Side-chain substitutions in a minibinder against a ubiquitin-like domain-containing protein

The target is a ubiquitin-like domain-containing protein from Rhamnella rubrinervis.

Target sequence: MEVPGPASFLQEKQKIKEIANVEEDRNPVLQPRDPKVSIVAKSSNREDEPINVRETQSAAHLRNKISRRWGIFPPSKITLTRLFHAMEDDHLLSDYYVCEGAEVNVVVHVSPR

Starting minibinder: SARRRRLRTLNESMARVKSIYRTKRSIVRATNASASIKRMLRKLKRDVAKGERAFNKTRSLRYKAIIILMLLDESEELAEAIRAAQ

Computed backbone of the complex, before any changes:
């Protein structure tokens, strides 16, 4: 019983990346620099809000930005989700494939009462 | 037909993600793996389940591909941890 090796993961990811690139707008989305992108913060009880970020910023940076903009304190009440991953503070936004137009779901943890 | 071919590839990759998870689960159970590795395996289990639901819900091949890439990255991280603990 064997775990797939690094080359197997690389080959699979390259194949899937080709599909992602073909299905995306032909506009350049991969820039050699740290591009500023506009993401959409989504929540169940607020209007969608565009927020400017850079892919090299941390998930903590984004969480704190939303905390300040929405007046939700402390920031630890906020969980950010990209697709199905709860975003971890010490990871970059690029680790969660955050790009122009990416939707980030904002879950606010409030106690009853 | 190229779109159908790409969808088939994505479906096969989702199935492969699930198969790889089951293989890692078996290895972790057989090898008395560390608490850290077991924690990573539980997280991967949850994320594969969530990812599959999102994968099935979206019509966008791009988003299906992104879901697969995120699951593969997480799966690779666990594979490296298991290998390092030999």
């Amino acid at each position: 019983m064997e775990v797939p090796g690094p080359a197997s993961f690389l080959q699979e990811k390259q194949k899937i990346k080709e599909i992602a690139n073909v299905e995306e707008d032909r506009n350049p989305v991969l820039q050699p620099r740290d591009p500023k992108v506009s993401i959409v913060a989504k929540s169940s009880n607020r209007e969608d809000e565009p927020i400017n970020v850079r892919e090299t910023q941390s998930a903590a940076h984004l969480r704190n930005k939303i905390s300040r903009r929405w007046g939700i304190f402390p920031p630890s009440k906020i969980t950010l989700t990209r697709l199905f991953h709860a975003m971890e503070d010490d990871h970059l936004l690029s680790d969660y494939y955050v790009c122009e137009g990416a939707e980030v779901n904002v879950v606010v943890h409030v106690s009853p009462r | 037909s190229a779109r159908r071919r790409r969808l088939r590839t994505l479906n096969e990759s989702m199935a492969r993600v699930k198969s790889i998870y089951r293989t890692k689960r078996s290895i972790v159970r057989a090898t008395n793996a560390s608490a850290s590795i077991k924690r990573m395996l539980r997280k991967l289990k949850r994320d594969v389940a969530k990812g599959e639901r999102a994968f099935n819900k979206t019509r966008s091949l791009r988003y299906k591909a992104i879901i697969i890439l995120m699951l593969l990255d997480e799966s690779e991280e666990l594979a490296e941890a298991i290998r390092a603990a030999q």

Every statement about binding rests on a predicted rating of the interface, with structures and outcomes alike computed rather than measured.

The first mutant, Gly51Val + Leu69Thr, has lower predicted affinity than the starting design. Leu69, on the binder's third helix, originally lies against target Lys13, Ile16, Lys17 and Tyr97, while Gly51, on the second, only grazes target Phe84. The mutant cannot be placed reliably on the target. A short, polar threonine may fill the leucine's site poorly, but the valine could also be responsible.

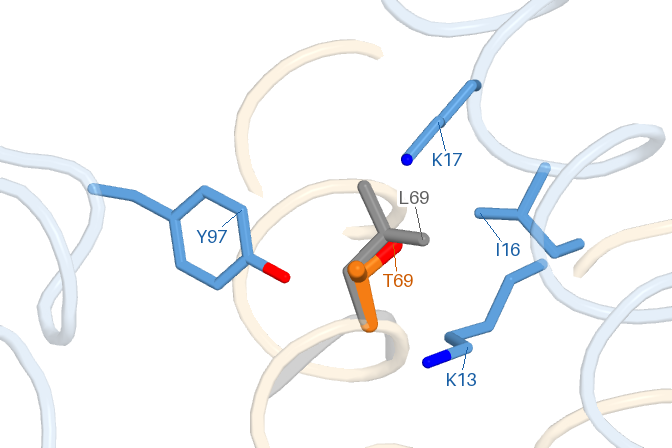
Leu69Thr overlaid on the earlier pose, with the old side chain gray, the new one orange, and target Lys13, Ile16, Lys17 and Tyr97 blue. Dashes in these pictures mark polar contacts in a single prediction; the text follows the consensus of the predictions, so the two can differ.

Leu10Ala leaves predicted affinity about the same, so the starting sequence remains the working design. On the first helix, the leucine rests against target Ile16 and Ile19, which alanine hardly reaches. This hydrophobic contact appears dispensable.

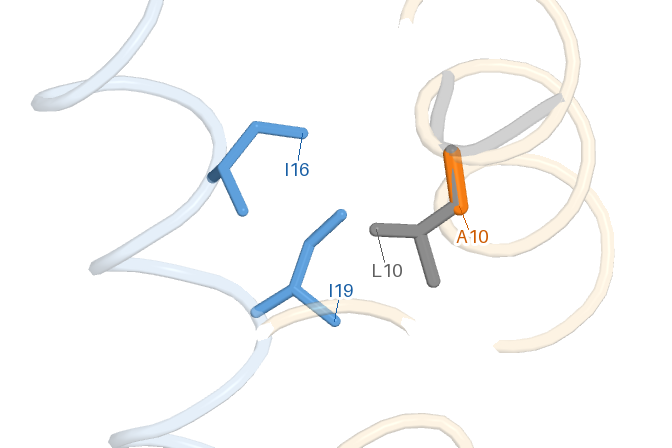
Leu10Ala beside target Ile16 and Ile19, with the old binder overlaid on the new pose.

With Leu69Ile + Glu80Asp, predicted affinity falls. Binder Glu80 only brushes target Pro6, whereas Leu69 is well surrounded, and no dependable model of the new contacts emerges. Isoleucine, like threonine, branches next to the backbone and may fit the site less well than leucine, although neither substitution is tested alone.

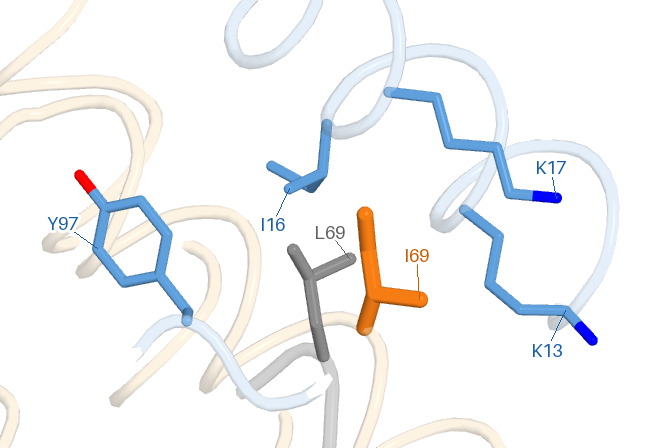
Leu69Ile among target Lys13, Ile16, Lys17 and Tyr97.

Leu71Gln scores level with the working design and is not kept. Leucine's contact with target Phe84 dwindles to a light touch with glutamine, suggesting that close packing from this third-helix position adds little.

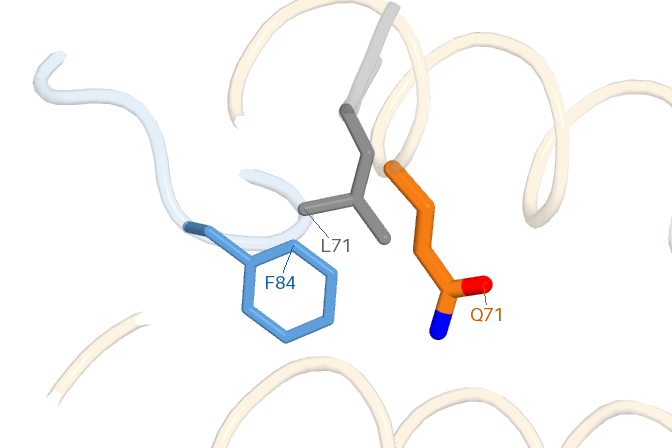
Leu71Gln next to target Phe84.

Predicted affinity rises with Thr9Ile + Ala54Lys, which becomes the working design. On the first helix, Thr9 meets target Lys15 and Ile19, while isoleucine lies against Ile19, plausibly a better match for that nonpolar side chain. Binder position 54 makes no consistent contact before or after. Elsewhere, binder Tyr63 gains contact with target Leu83, and binder Ser26 leaves target Met1. The improvement cannot be assigned to either substitution alone.

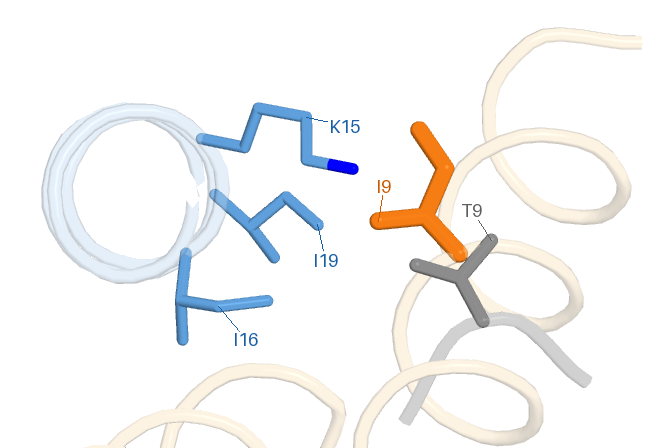
Thr9Ile with target Lys15, Ile16 and Ile19.

Met70Lys + Glu74Asp scores far below the working design. From the third helix, Met70 reaches target Arg82, Leu83, Phe84, His85 and Tyr97, and Glu74 adjoins His85. The mutant has no trustworthy bound arrangement. Burying a charge in the methionine's largely nonpolar surroundings is a likely cost, though shortening the glutamate may contribute.

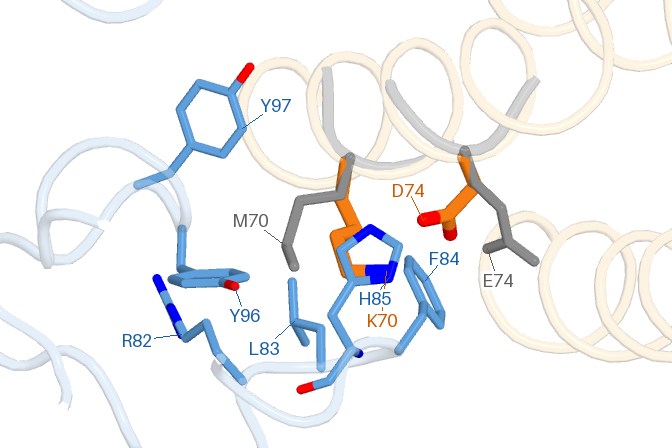
Met70Lys + Glu74Asp overlaid on the earlier pose, near target Arg82 through His85, Tyr96 and Tyr97.

Arg22Gln + Lys50Arg makes no appreciable difference to predicted affinity and is set aside. Neither residue at binder position 22 engages the target steadily. On the second helix, Arg50 lies more fully against target Phe84 than the lysine does, without evident benefit.

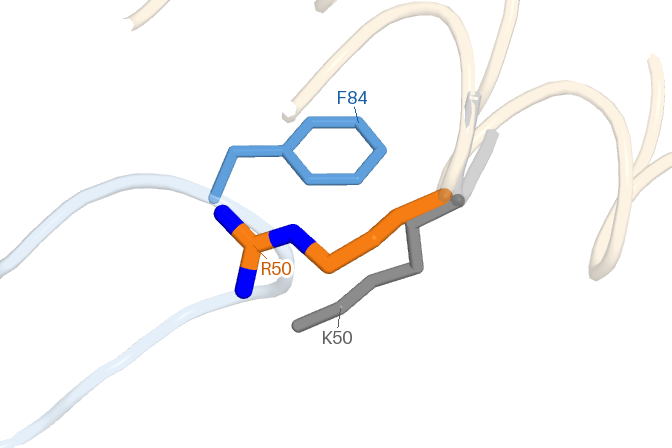
Lys50Arg beside target Phe84.

For Leu10Phe + Met70Trp, predicted affinity is much lower. Both substitutions put large rings at occupied sites, one against target Ile16 and Ile19, the other between the target's Arg82 to His85 loop and Tyr97. Crowding is a reasonable inference, but the modelled complex is too uncertain to show where.

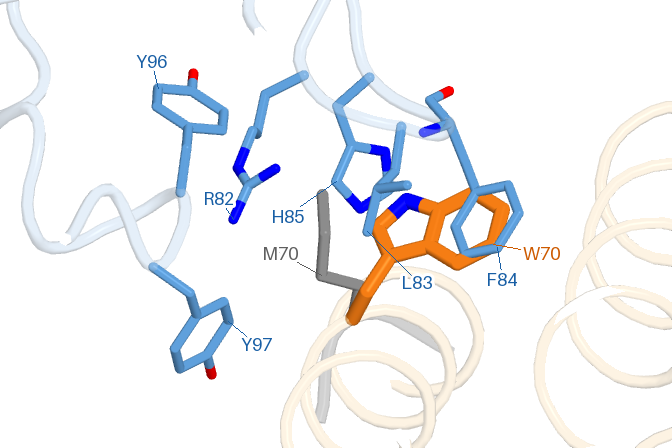
Met70Trp overlaid on the earlier pose, with target Arg82 through His85, Tyr96 and Tyr97.

Predicted affinity falls sharply with Ile66Met. The isoleucine, on the third helix, sits against target Tyr97, and this substitution alone leaves the binder without a reliable placement. Since both residues are hydrophobic, shape probably matters here, and flexible methionine may offer a less well-defined surface.

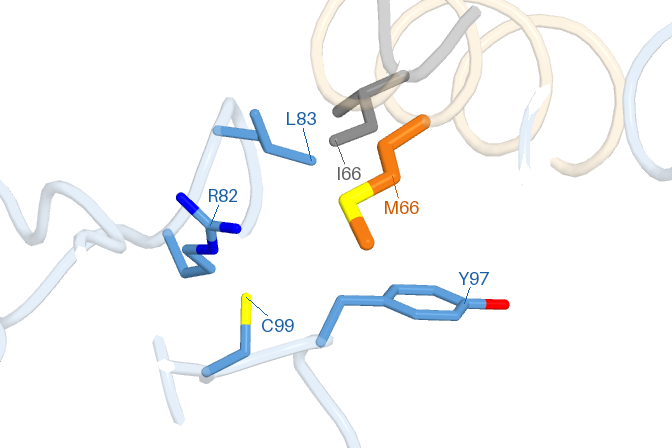
Ile66Met near target Arg82, Leu83, Tyr97 and Cys99.

Arg83Leu, near the binder's C-terminus, scores about the same as the working design and is not retained. The arginine skims target Pro4, Gly5 and Pro6, whereas leucine makes no lasting contact, and binder Ile27 also loses target Val3. This edge of the interface seems to contribute little.

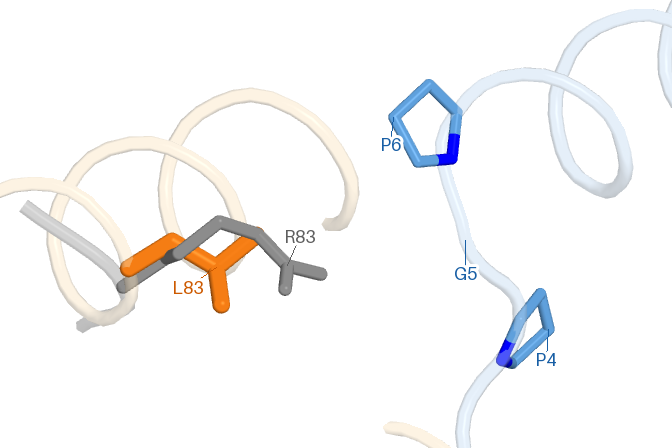
Arg83Leu with target Pro4, Gly5 and Pro6.

Ala65Met + Met70Gln has far lower predicted affinity. Binder Ala65 faces target Ala20 closely, perhaps leaving little room for methionine, while glutamine brings a polar amide to the site lined by target Leu83, Phe84 and Tyr97. Either could explain the loss, and there is no dependable structure to distinguish them.

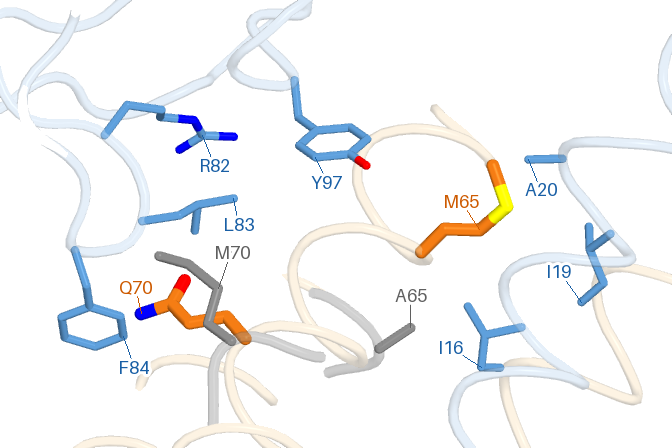
Ala65Met + Met70Gln with target Ile16, Ile19, Ala20, Arg82, Leu83, Phe84 and Tyr97.

Leu71Phe scores below the working design. Both side chains lie against target Phe84, so the contacts do not explain the decline. Given that glutamine is tolerated here, the bulk or rigidity of the ring may be the difficulty.

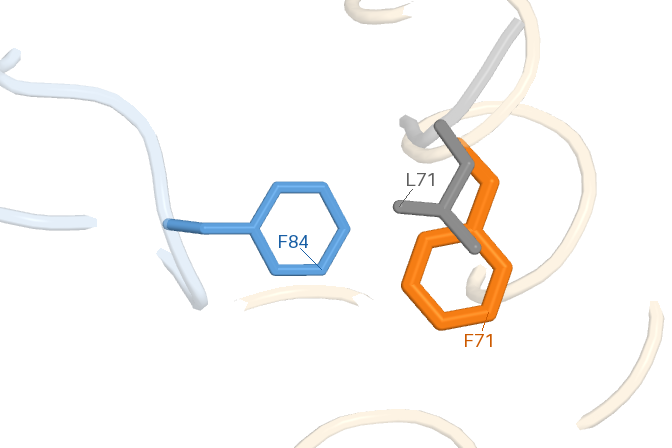
Leu71Phe next to target Phe84.

Predicted affinity holds steady with Arg16Gln, and the working design stays as it is. The arginine, on the first helix, rests against target Glu12, while glutamine only brushes target Glu2, Pro4 and Glu12. A positive charge seems unnecessary here despite the acidic neighbors.

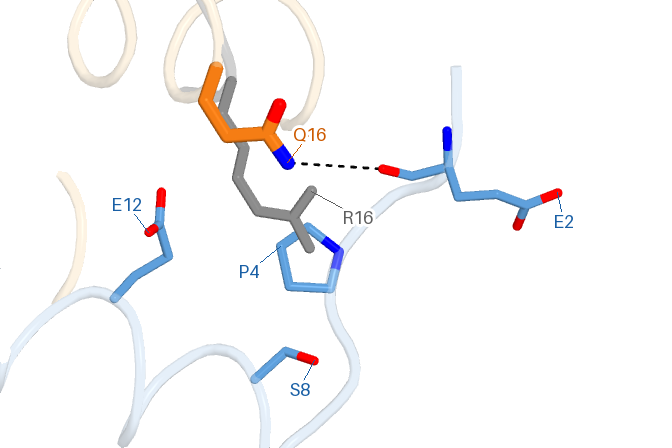
Arg16Gln among target Glu2, Pro4, Ser8 and Glu12.

With Tyr63Asp, predicted affinity is much higher, and the substitution is carried forward. This third-helix position touches target Leu83 both before and after, but the surrounding contacts shift. Binder Lys54 and Ile66 now reach Leu83 too, and binder Ala65 meets target Ile19. Meanwhile, binder Arg6 loses its contact with target Val22 and its salt bridge to target Glu23, and binder Leu61 also leaves Glu23. Removing the large ring may let the helices settle more favorably around Leu83, although the effects of size and charge are not separated.

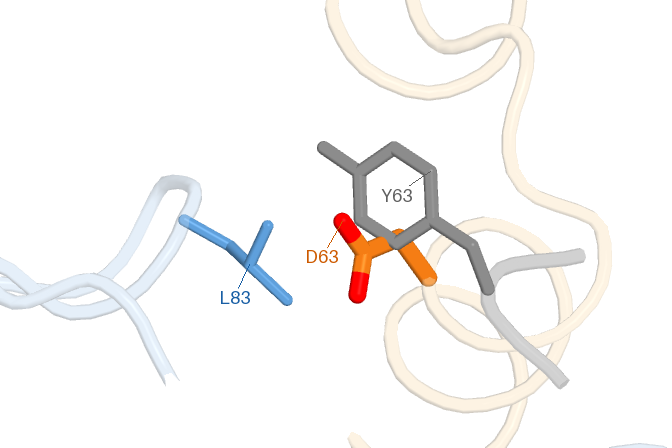
Tyr63Asp beside target Leu83.

Ile66Phe scores above the working design and replaces it. Isoleucine contacts target Leu83 and Tyr97, whereas phenylalanine spans target Ala20, Tyr97 and Cys99; binder Met70 gives up a contact with target Tyr96. The rigid ring appears to bridge the target's helix and loop, providing reach that isoleucine lacks and a defined shape that methionine lacks.

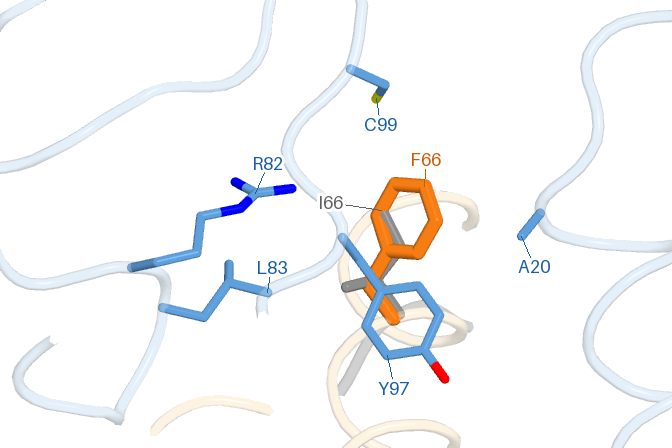
Ile66Phe with target Ala20, Arg82, Leu83, Tyr97 and Cys99.

Lys54Tyr + Leu69Val brings a large fall in predicted affinity. Tyrosine keeps the lysine's contact with target Leu83 and adds Phe84. Valine retains target Lys13, Ile16 and Lys17 but no longer reaches Tyr97. Target Arg82 also gains a salt bridge with binder Asp63, while coming close to the like charge of binder Arg62. Poorer filling of the Leu69 site would agree with the threonine and isoleucine mutants, though the tyrosine or the charge repulsion may share the cost.

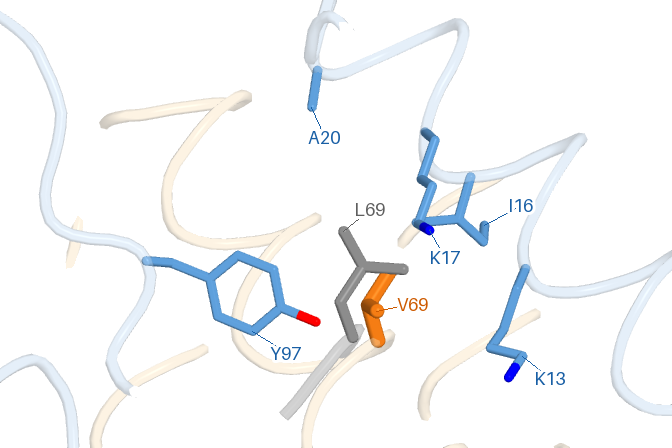
Leu69Val among target Lys13, Ile16, Lys17, Ala20 and Tyr97.

Predicted affinity is lower for Lys54Leu + Phe66Ile. Leucine preserves the contact with target Leu83, but the restored isoleucine trades target Ala20 and Cys99 for Leu83, which binder Asp63 no longer touches. Binder Met70 picks up target Arg82 and Tyr96. The result fits the earlier preference for phenylalanine at position 66, with the effect of Lys54Leu unresolved.

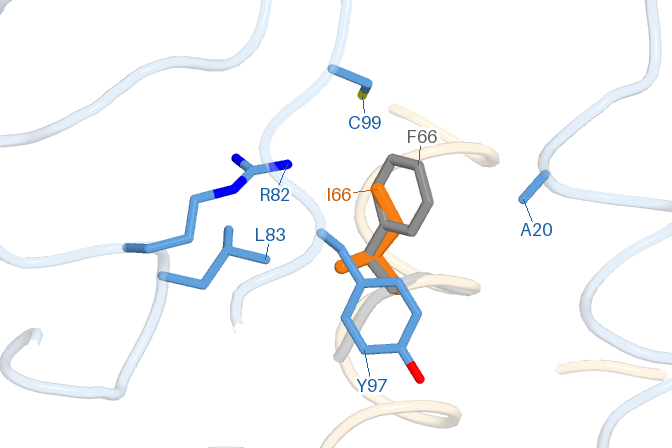
Phe66Ile with target Ala20, Arg82, Leu83, Tyr97 and Cys99.

Ile27Tyr leaves predicted affinity essentially unchanged and is not adopted. The isoleucine, on the first helix, touches target Val3, while tyrosine finds no steady partner. Again, contact with the target's N-terminal segment appears expendable.

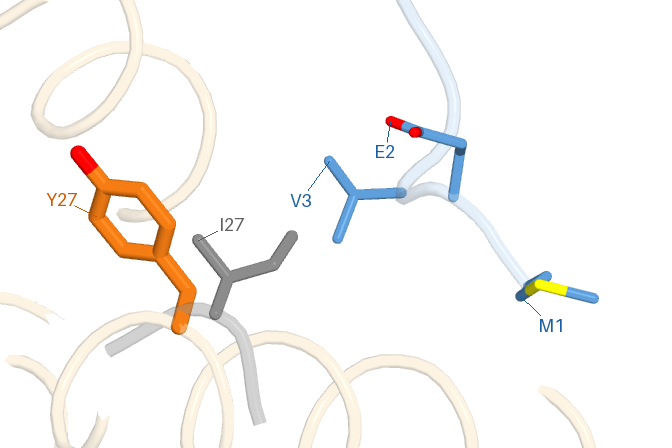
Ile27Tyr near target Met1, Glu2 and Val3.

The best design overall carries Thr9Ile + Ala54Lys + Tyr63Asp + Ile66Phe. Its predicted affinity is far higher than that of the starting design, and its interface is modelled with confidence.

Final sequence: SARRRRLRILNESMARVKSIYRTKRSIVRATNASASIKRMLRKLKRDVAKGERKFNKTRSLRDKAFIILMLLDESEELAEAIRAAQ

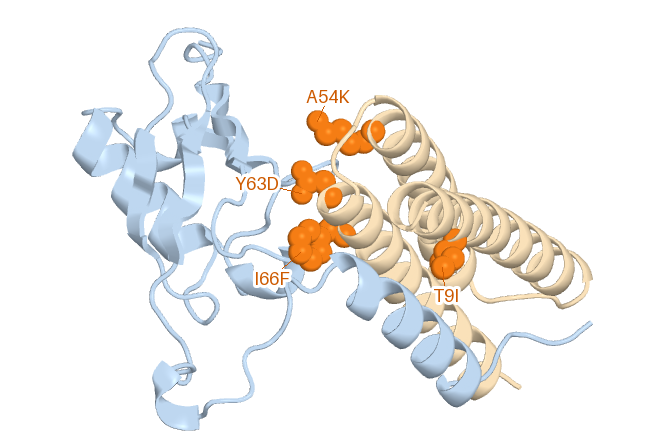
The final complex, with the target pale blue, the binder pale orange, and side chains that differ from the start as orange spheres.

The predictions favor a binder whose third helix lies between the target's helical face, from Phe9 to Ala20, and the loops bearing Leu83, Phe84 and Tyr97. The clearest preferences are for aspartate over tyrosine at binder position 63 and for phenylalanine at 66. Leucine at 69 and methionine at 70 are also favored, although every substitution there comes paired with another. Binder Ile9 covers target Ile19, with its benefit seen only alongside Lys54. Further along the third helix, Leu72 meets target Phe9, and Asp73 and Glu76 form salt bridges with target Lys13; these contacts persist but are untested.

The predictions argue against methionine at binder position 66 and phenylalanine at 71. Less directly, they disfavor side chains branched next to the backbone at 69, and charged, polar or very bulky ones at 70. Binder positions 10, 16, 22, 27, 50 and 83 each tolerate a substitution without gain, which suggests that predicted affinity depends most on the fit around target Leu83 and Tyr97.